Interviewer: The target is a nucleoside diphosphate kinase regulator from Alphaproteobacteria. Its site spans helices, strands and loops, mixing hydrophobic and charged side chains.

The target sequence is MSEKGRVRKMKEYSKKPRKPSIVIGKTDQERLNNLALVAAERFPEISDGLLLELERARVVADVSVPRNVVRMGSTVEYETDTGDARRVTLVFPRDADISEGKISILTPIGTALLGLAAGQAMNWAARDGRQHKLTVLTVS

The starting design, a 66-residue minibinder, is MFKDLKEMQRFLRENPEEFIRLYEENPEIRELLLELAKKAGYSEEEAEEIRTGFYVLAWLEYDRSR

Modelled complex:
């Protein structure tokens, strides 16, 4: 196995499916962009992850964001390939409240959920280095 | 000591600088946070994300208060 050919051309790294570009409302784009800038000094990796998603996003008027697409404030039912099923509300960090299922956008799962539609899935990386699959069931 | 995640999160919001110090200096606080999250029904990996989330929140609260 050629180290150059395998590492740089394998689906696993450079060719694996990426999260599709998301649709985001203008208000959320502005607030999330500012949040990423505030987080950049102490949490550059988290900030960069969010900024990457925002750079790829198609920004539309708030009313034009489809109802079945996760936006800030959406309540989302999702399941993972590890068998976990959760119902969470996606919020800005200061509104986070784990006891009420309100998860911050600045978590890996929170960032992964933003912009997905009901029925869509994407991969997210667990701490053990393994890719996990997250599938959105409902958005409200 | 903290009895559950709700108590710990309230302490964090009211005392972000002290929470940061406790978190950074005390492995037992970092372990307690994981155990409380698992006790609340979260998986190991979810618990680790919750723990990281508390630390991130504490810094954001501290920076806002300055």
């Amino acid at each position: 196995m050629s180290e150059k050919g395998r590492v740089r051309k394998m689906k696993e790294y450079s060719k694996k499916p990426r999260k599709p570009s998301i649709v985001i409302g203008k208000t959320d784009q502005e607030r999330l962009n500012n949040l990423a800038l505030v987080a950049a000094e102490r949490f550059p990796e988290i900030s960069d992850g969010l900024l990457l998603e925002l750079e790829r996003a198609r920004v539309v008027a708030d009313v034009s964001v489809p109802r079945n697409v996760v936006r800030m404030g959406s309540t989302v039912e999702y399941e993972t390939d590890t068998g976990d099923a959760r119902r969470v509300t996606l919020v800005f960090p200061r509104d986070a409240d784990i006891s009420e299922g309100k998860i911050s956008i600045l978590t890996p799962i929170g960032t992964a959920l933003l912009g997905l539609a009901a029925g869509q899935a994407m991969n997210w990386a667990a701490r053990d280095g393994r890719q996990h699959k997250l599938t959105v069931l409902t958005v409200s | 000591m903290f009895k559950d995640l709700k108590e710990m999160q309230r302490f964090l919001r009211e005392n972000p600088e002290e929470f940061i110090r406790l978190y950074e200096e005390n492995p037992e606080i970092r372990e307690l946070l994981l155990e409380l999250a698992k006790k609340a029904g979260y998986s190991e990996e979810e618990a680790e994300e919750i723990r990281t989330g508390f630390y991130v929140l504490a810094w954001l609260e501290y920076d806002r208060s300055r």

How should we read the results?

Designer: Every structure and binding effect described here is a computed prediction, not a measurement.

Interviewer: What does E35->R do in the binder's third helix?

Designer: E35 has no lasting contact with the target, and the edit is predicted to be tolerated, without gain. Arginine makes no steady contact either, so the starting design remains the running best.

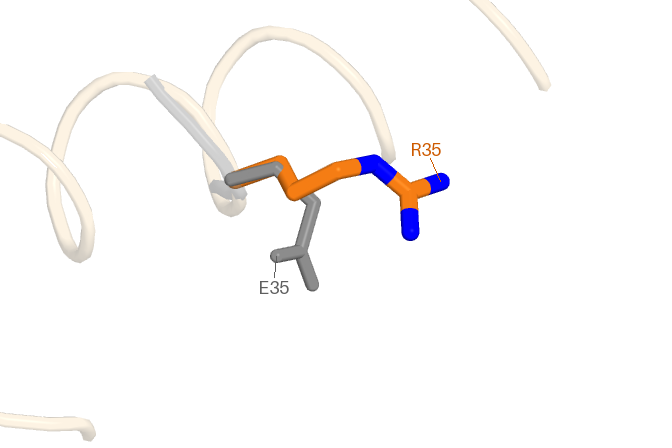
E35->R, with the old side chain gray and the new one orange; target residues, otherwise blue, are too distant to appear. Here and below, any dashes link polar atoms that lie close in one sampled model; only those that persist from model to model count as bonds in the text.

Interviewer: And V56->K, in the fourth helix?

Designer: V56 rests against the target's F43 and L106. Lysine is predicted to weaken binding, so valine stays. The variant cannot be placed reliably, but burying a charge among hydrophobic residues is a plausible cost.

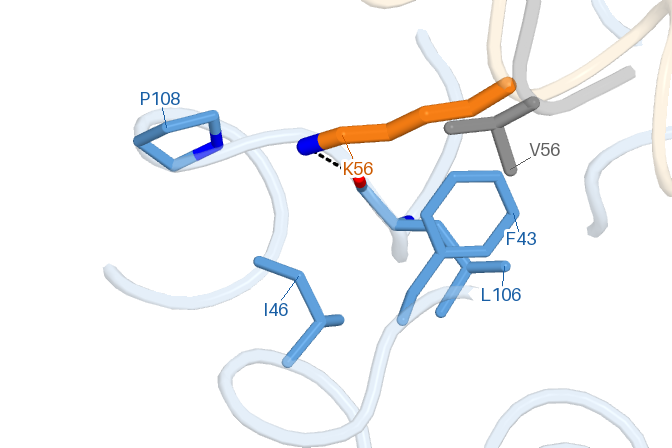
V56->K with target residues F43, I46, L106 and P108.

Interviewer: What about Q9->E together with E61->Q?

Designer: Q9, in the first helix, hydrogen-bonds to the backbone of target A96, while E61, in the fourth, grazes target R94. The pair is computed to be unfavorable and is dropped. Its binding geometry is uncertain, and neither edit can be blamed alone.

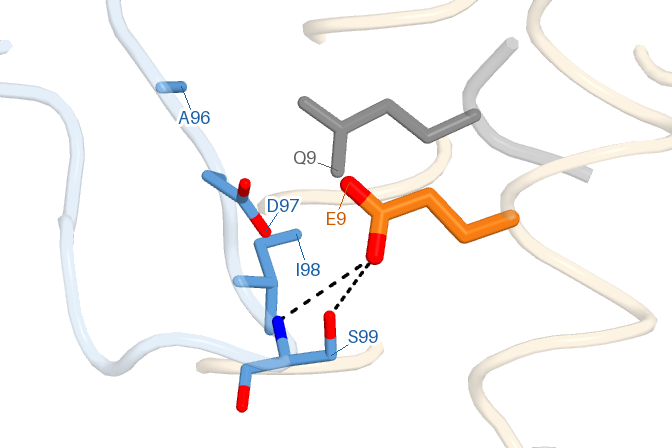
Q9->E with target residues A96, D97, I98 and S99.

Interviewer: Suppose E49->R reverses a charge in the fourth helix?

Designer: E49 lies against the target's P108, I109 and W124. The edit is predicted to destabilize the complex, and glutamate stays. No dependable arrangement emerges, though arginine may be too long or be repelled by nearby target R127.

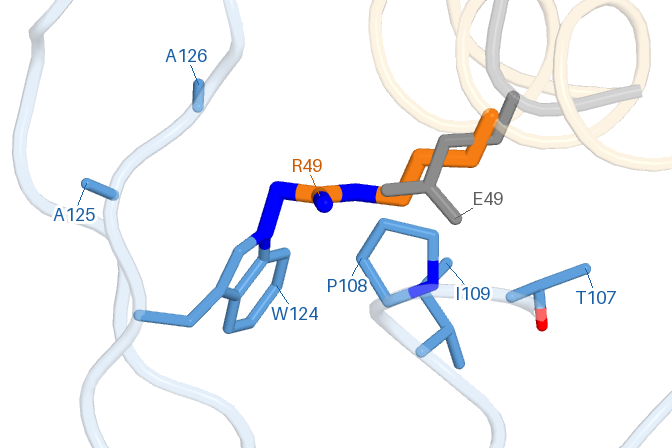
E49->R with target residues P108, I109, W124 and A126.

Interviewer: How does A40->M fare?

Designer: A40, in the third helix, makes no consistent target contact. The modelled interface improves, and this variant becomes the running best. Methionine reaches target I98, probably because its longer, flexible side chain covers hydrophobic surface that alanine cannot.

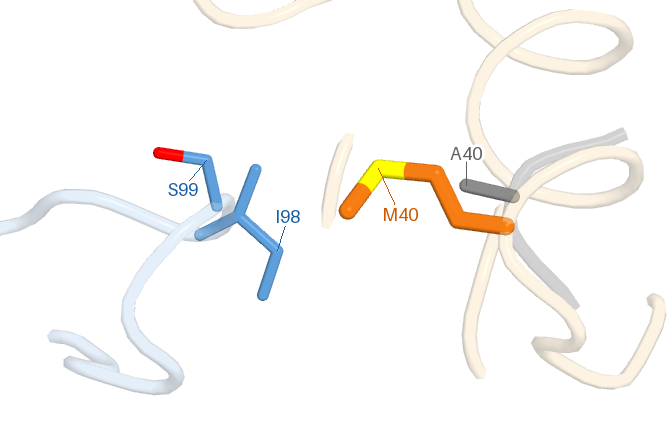
A40->M with target residues I98 and S99.

Interviewer: With that methionine in place, what does E35->R do?

Designer: E35 still has no steady partner on the target, and the edit is computed to be neutral. Arginine finds none either, which likely explains the indifference. It is not carried forward.

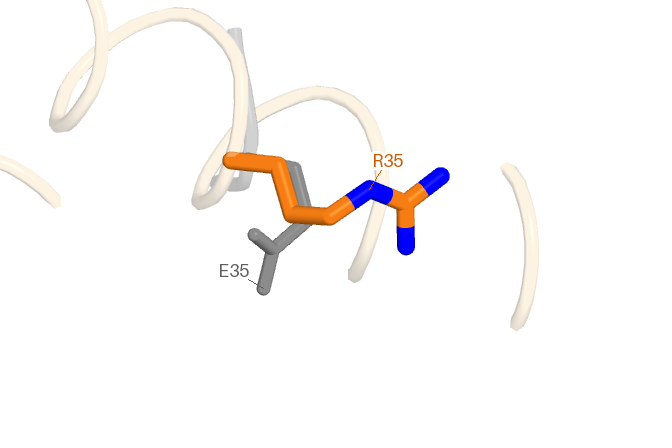
E35->R, with no target residue near enough to draw.

Interviewer: What about T52->Y, in the fourth helix?

Designer: T52 hydrogen-bonds to target R127. Tyrosine is predicted to strengthen binding greatly and joins the running best. Its ring lies against the target's F43 and R127, and that broader contact may explain the gain. Nearby, binder E49 trades its contacts with target I109 for a hydrogen bond to the R127 backbone. Binder D63 also settles against target R42, while binder V56 loses target L106.

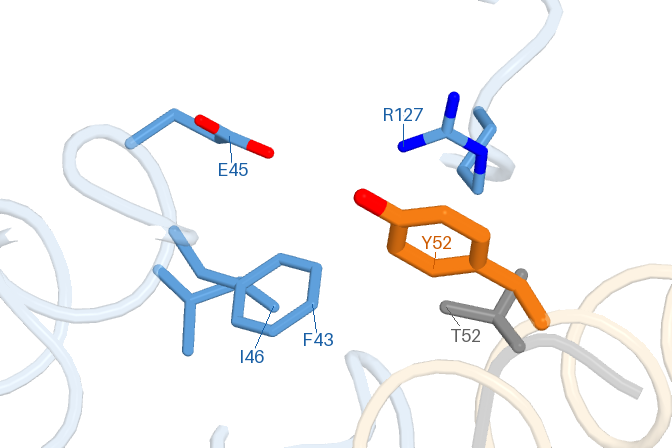
T52->Y with target residues F43, I46 and R127.

Interviewer: And Q9->E on its own?

Designer: Q9 still bonds to the backbone of target A96. The edit is predicted to be severely damaging, so glutamine stays. Glutamate bonds to the backbone of target I98 instead and presses against target D97. Two negative charges now sit together, and the amide's hydrogen-bond donor is gone; both probably cost something.

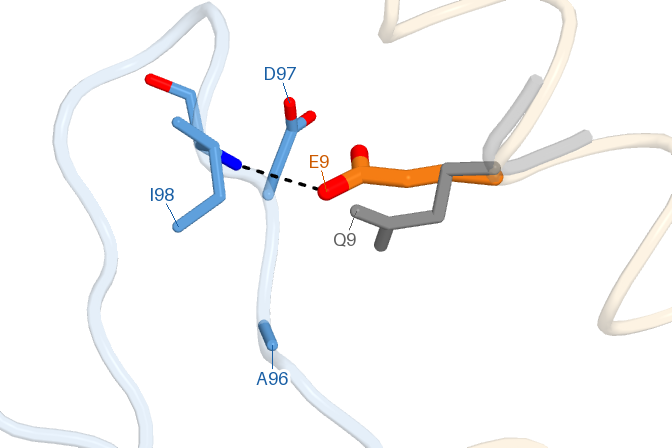
Q9->E with target residues A96, D97 and I98.

Interviewer: What happens with E49->F?

Designer: E49 now touches the target's P108 and W124 and bonds to the R127 backbone. The modelled interface deteriorates sharply, and the edit is dropped. Phenylalanine contacts target P108, I109 and W124 but cannot make that hydrogen bond. Together with the arginine result, this suggests that glutamate's charge and hydrogen bonding matter more here than added bulk.

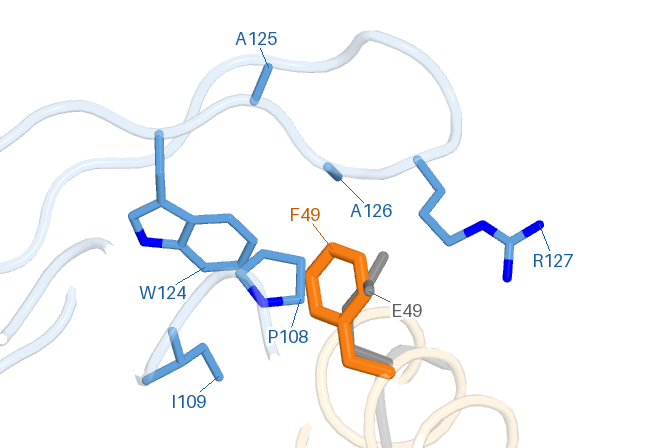
E49->F with target residues P108, I109, W124 and R127.

Interviewer: How about R13->Q with G41->M?

Designer: R13, in the first helix, bonds to the target backbone at R94 and A96. G41, in a loop, bonds through its own backbone to target R86. The pair is predicted to weaken binding and is set aside. Glutamine keeps only the R94 bond, and methionine merely brushes R86. The lost bonds may outweigh a new salt bridge from binder E61 to target R94, but the edits' effects cannot be separated.

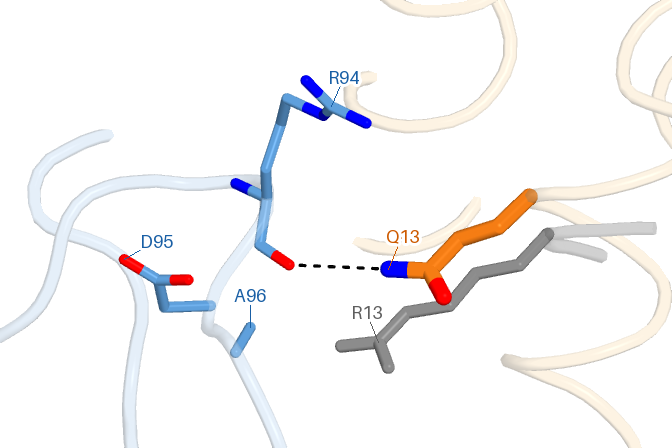
R13->Q with target residues R94, D95 and A96.

Interviewer: And Q9->F with E46->Q?

Designer: Q9 has its bond to target A96, and E46, in the fourth helix, forms a salt bridge with target R86. This variant is computed to be highly unfavorable and is discarded. Its placement is unresolved, though removing both a hydrogen-bond donor and a paired charge could loosen two polar anchors.

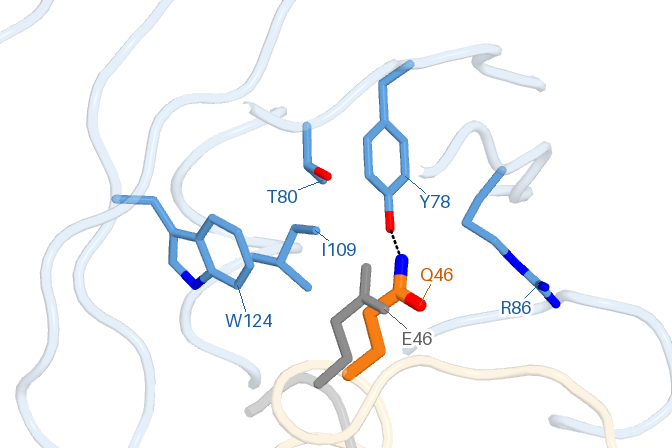
E46->Q with target residues Y78, R86, I109 and W124.

Interviewer: What of K6->F with E46->R?

Designer: K6, in the first helix, only skims target S99, while E46 pairs with target R86. These edits are predicted to destabilize the complex, so neither is kept. Phenylalanine meets target I98 and S99, and arginine lies against target D84. Binder Q9 switches partners, and binder E49 loses its backbone bond. Losing the R86 salt bridge may contribute, although no variant tests that alone.

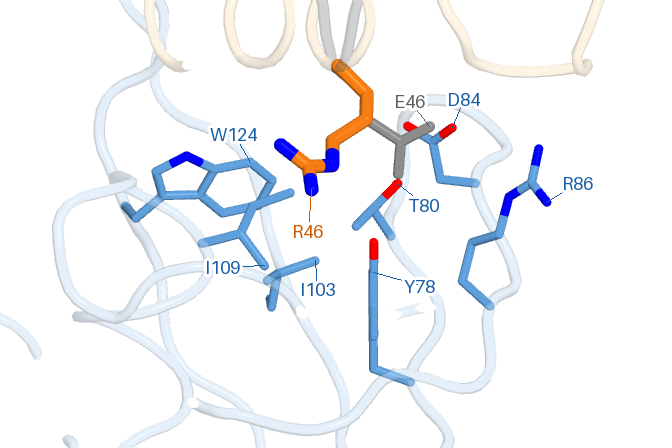
E46->R with target residues Y78, D84 and R86.

Interviewer: What do I50->V and R66->I do together?

Designer: I50, in the fourth helix, leans on target I98, and the terminal R66 sits near the like-charged target R42. The pair is predicted to be very damaging and is dropped. There is no trustworthy geometry to explain why. Shortening the isoleucine might cost more than relieving the repulsion gains, but either edit could be responsible.

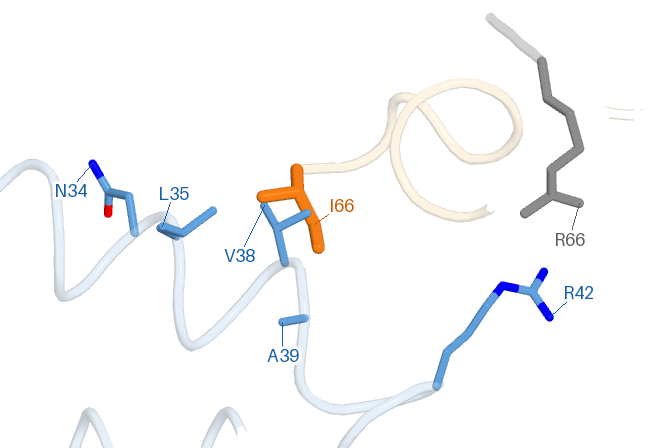
R66->I, with the variant laid onto the earlier design's pose, beside target residues L35, V38, A39 and R42.

Interviewer: And G41->W with V56->F?

Designer: G41 has its backbone bond to target R86, and V56 now nestles against target F43 and I46. The modelled interface deteriorates greatly, leaving the running best unchanged. How this variant would sit is unclear. Large rings could distort the loop, crowd the hydrophobic patch, or both.

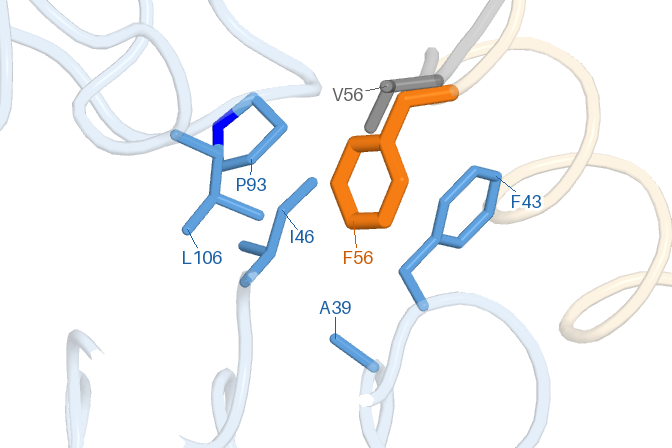
V56->F with target residues F43, I46, P93 and L106.

Interviewer: How about Y42->F with G53->S?

Designer: Y42, in the loop, contacts target R86 and I98, while G53, in the fourth helix, has no regular target partner. The pair is predicted to be advantageous and becomes the running best. Phenylalanine lies against target R86 and V88, and serine lightly touches target S104 and T107.

Binder M40 regains target I98, and binder E46 bonds to target Y78. Meanwhile, binder Y52 and Y55 leave target F43, and binder R13 loses its bond to target A96. The loop may fit better without the hydroxyl, or serine may steady the helix more than glycine does; neither edit earns the credit alone.

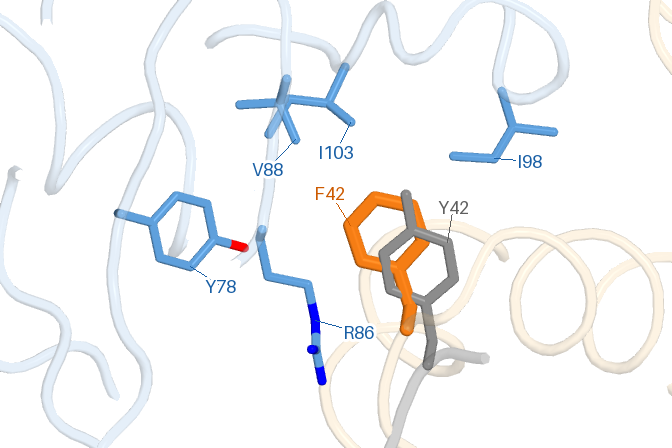
Y42->F with target residues Y78, R86, V88 and I98.

Interviewer: What does Y52->W do?

Designer: Y52 now rests on target R127 alone. Tryptophan is computed to be unfavorable, so tyrosine stays. The larger ring touches both target F43 and R127, so the contacts do not explain the decline.

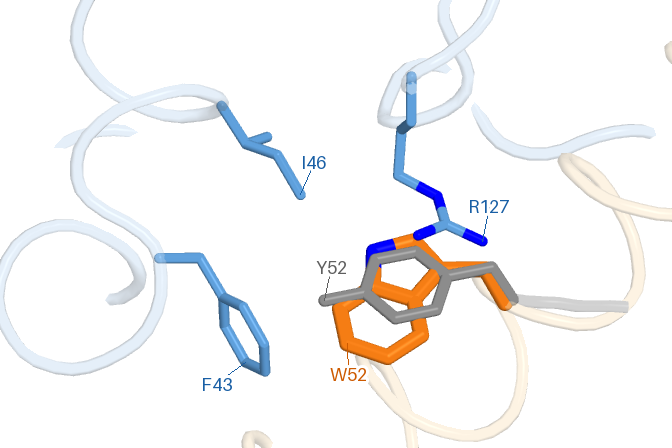
Y52->W with target residues F43, I46 and R127.

Interviewer: Which design comes out best overall?

Designer: The one carrying A40->M, Y42->F, T52->Y and G53->S. Together they are predicted to strengthen binding greatly over the start, with a confidently modelled interface.

Its sequence is MFKDLKEMQRFLRENPEEFIRLYEENPEIRELLLELAKKMGFSEEEAEEIRYSFYVLAWLEYDRSR

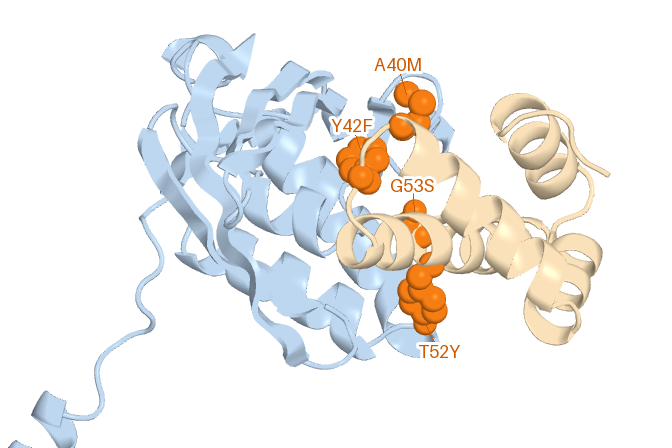
The whole final complex, with the target pale blue, the binder pale orange and the side chains that differ from the start as orange spheres.

Interviewer: What does this target want from a binder?

Designer: The predictions favor hydrophobic cover for target I98, supplied by binder L5, M40 and I50, with binder F42 alongside on target R86 and V88. Along the fourth helix, they favor tyrosine at binder position 52, over threonine or tryptophan, against target R127. A compact hydrophobic residue suits binder position 56, which shares target F43 with binder W59.

They also favor keeping the polar anchors: binder Q9's amide on the target A96 backbone, and binder E49's carboxylate by target R127. Binder R13 on the target R94 backbone, and binder G41 and E46 at target R86, look worth preserving too. That evidence comes only from paired edits, as does the case for binder F42, I50 and S53.

The predictions argue against an acid at binder position 9, lysine at 56, and arginine or phenylalanine at 49. Reversing the charge at binder position 35, away from the target, brings no computed benefit.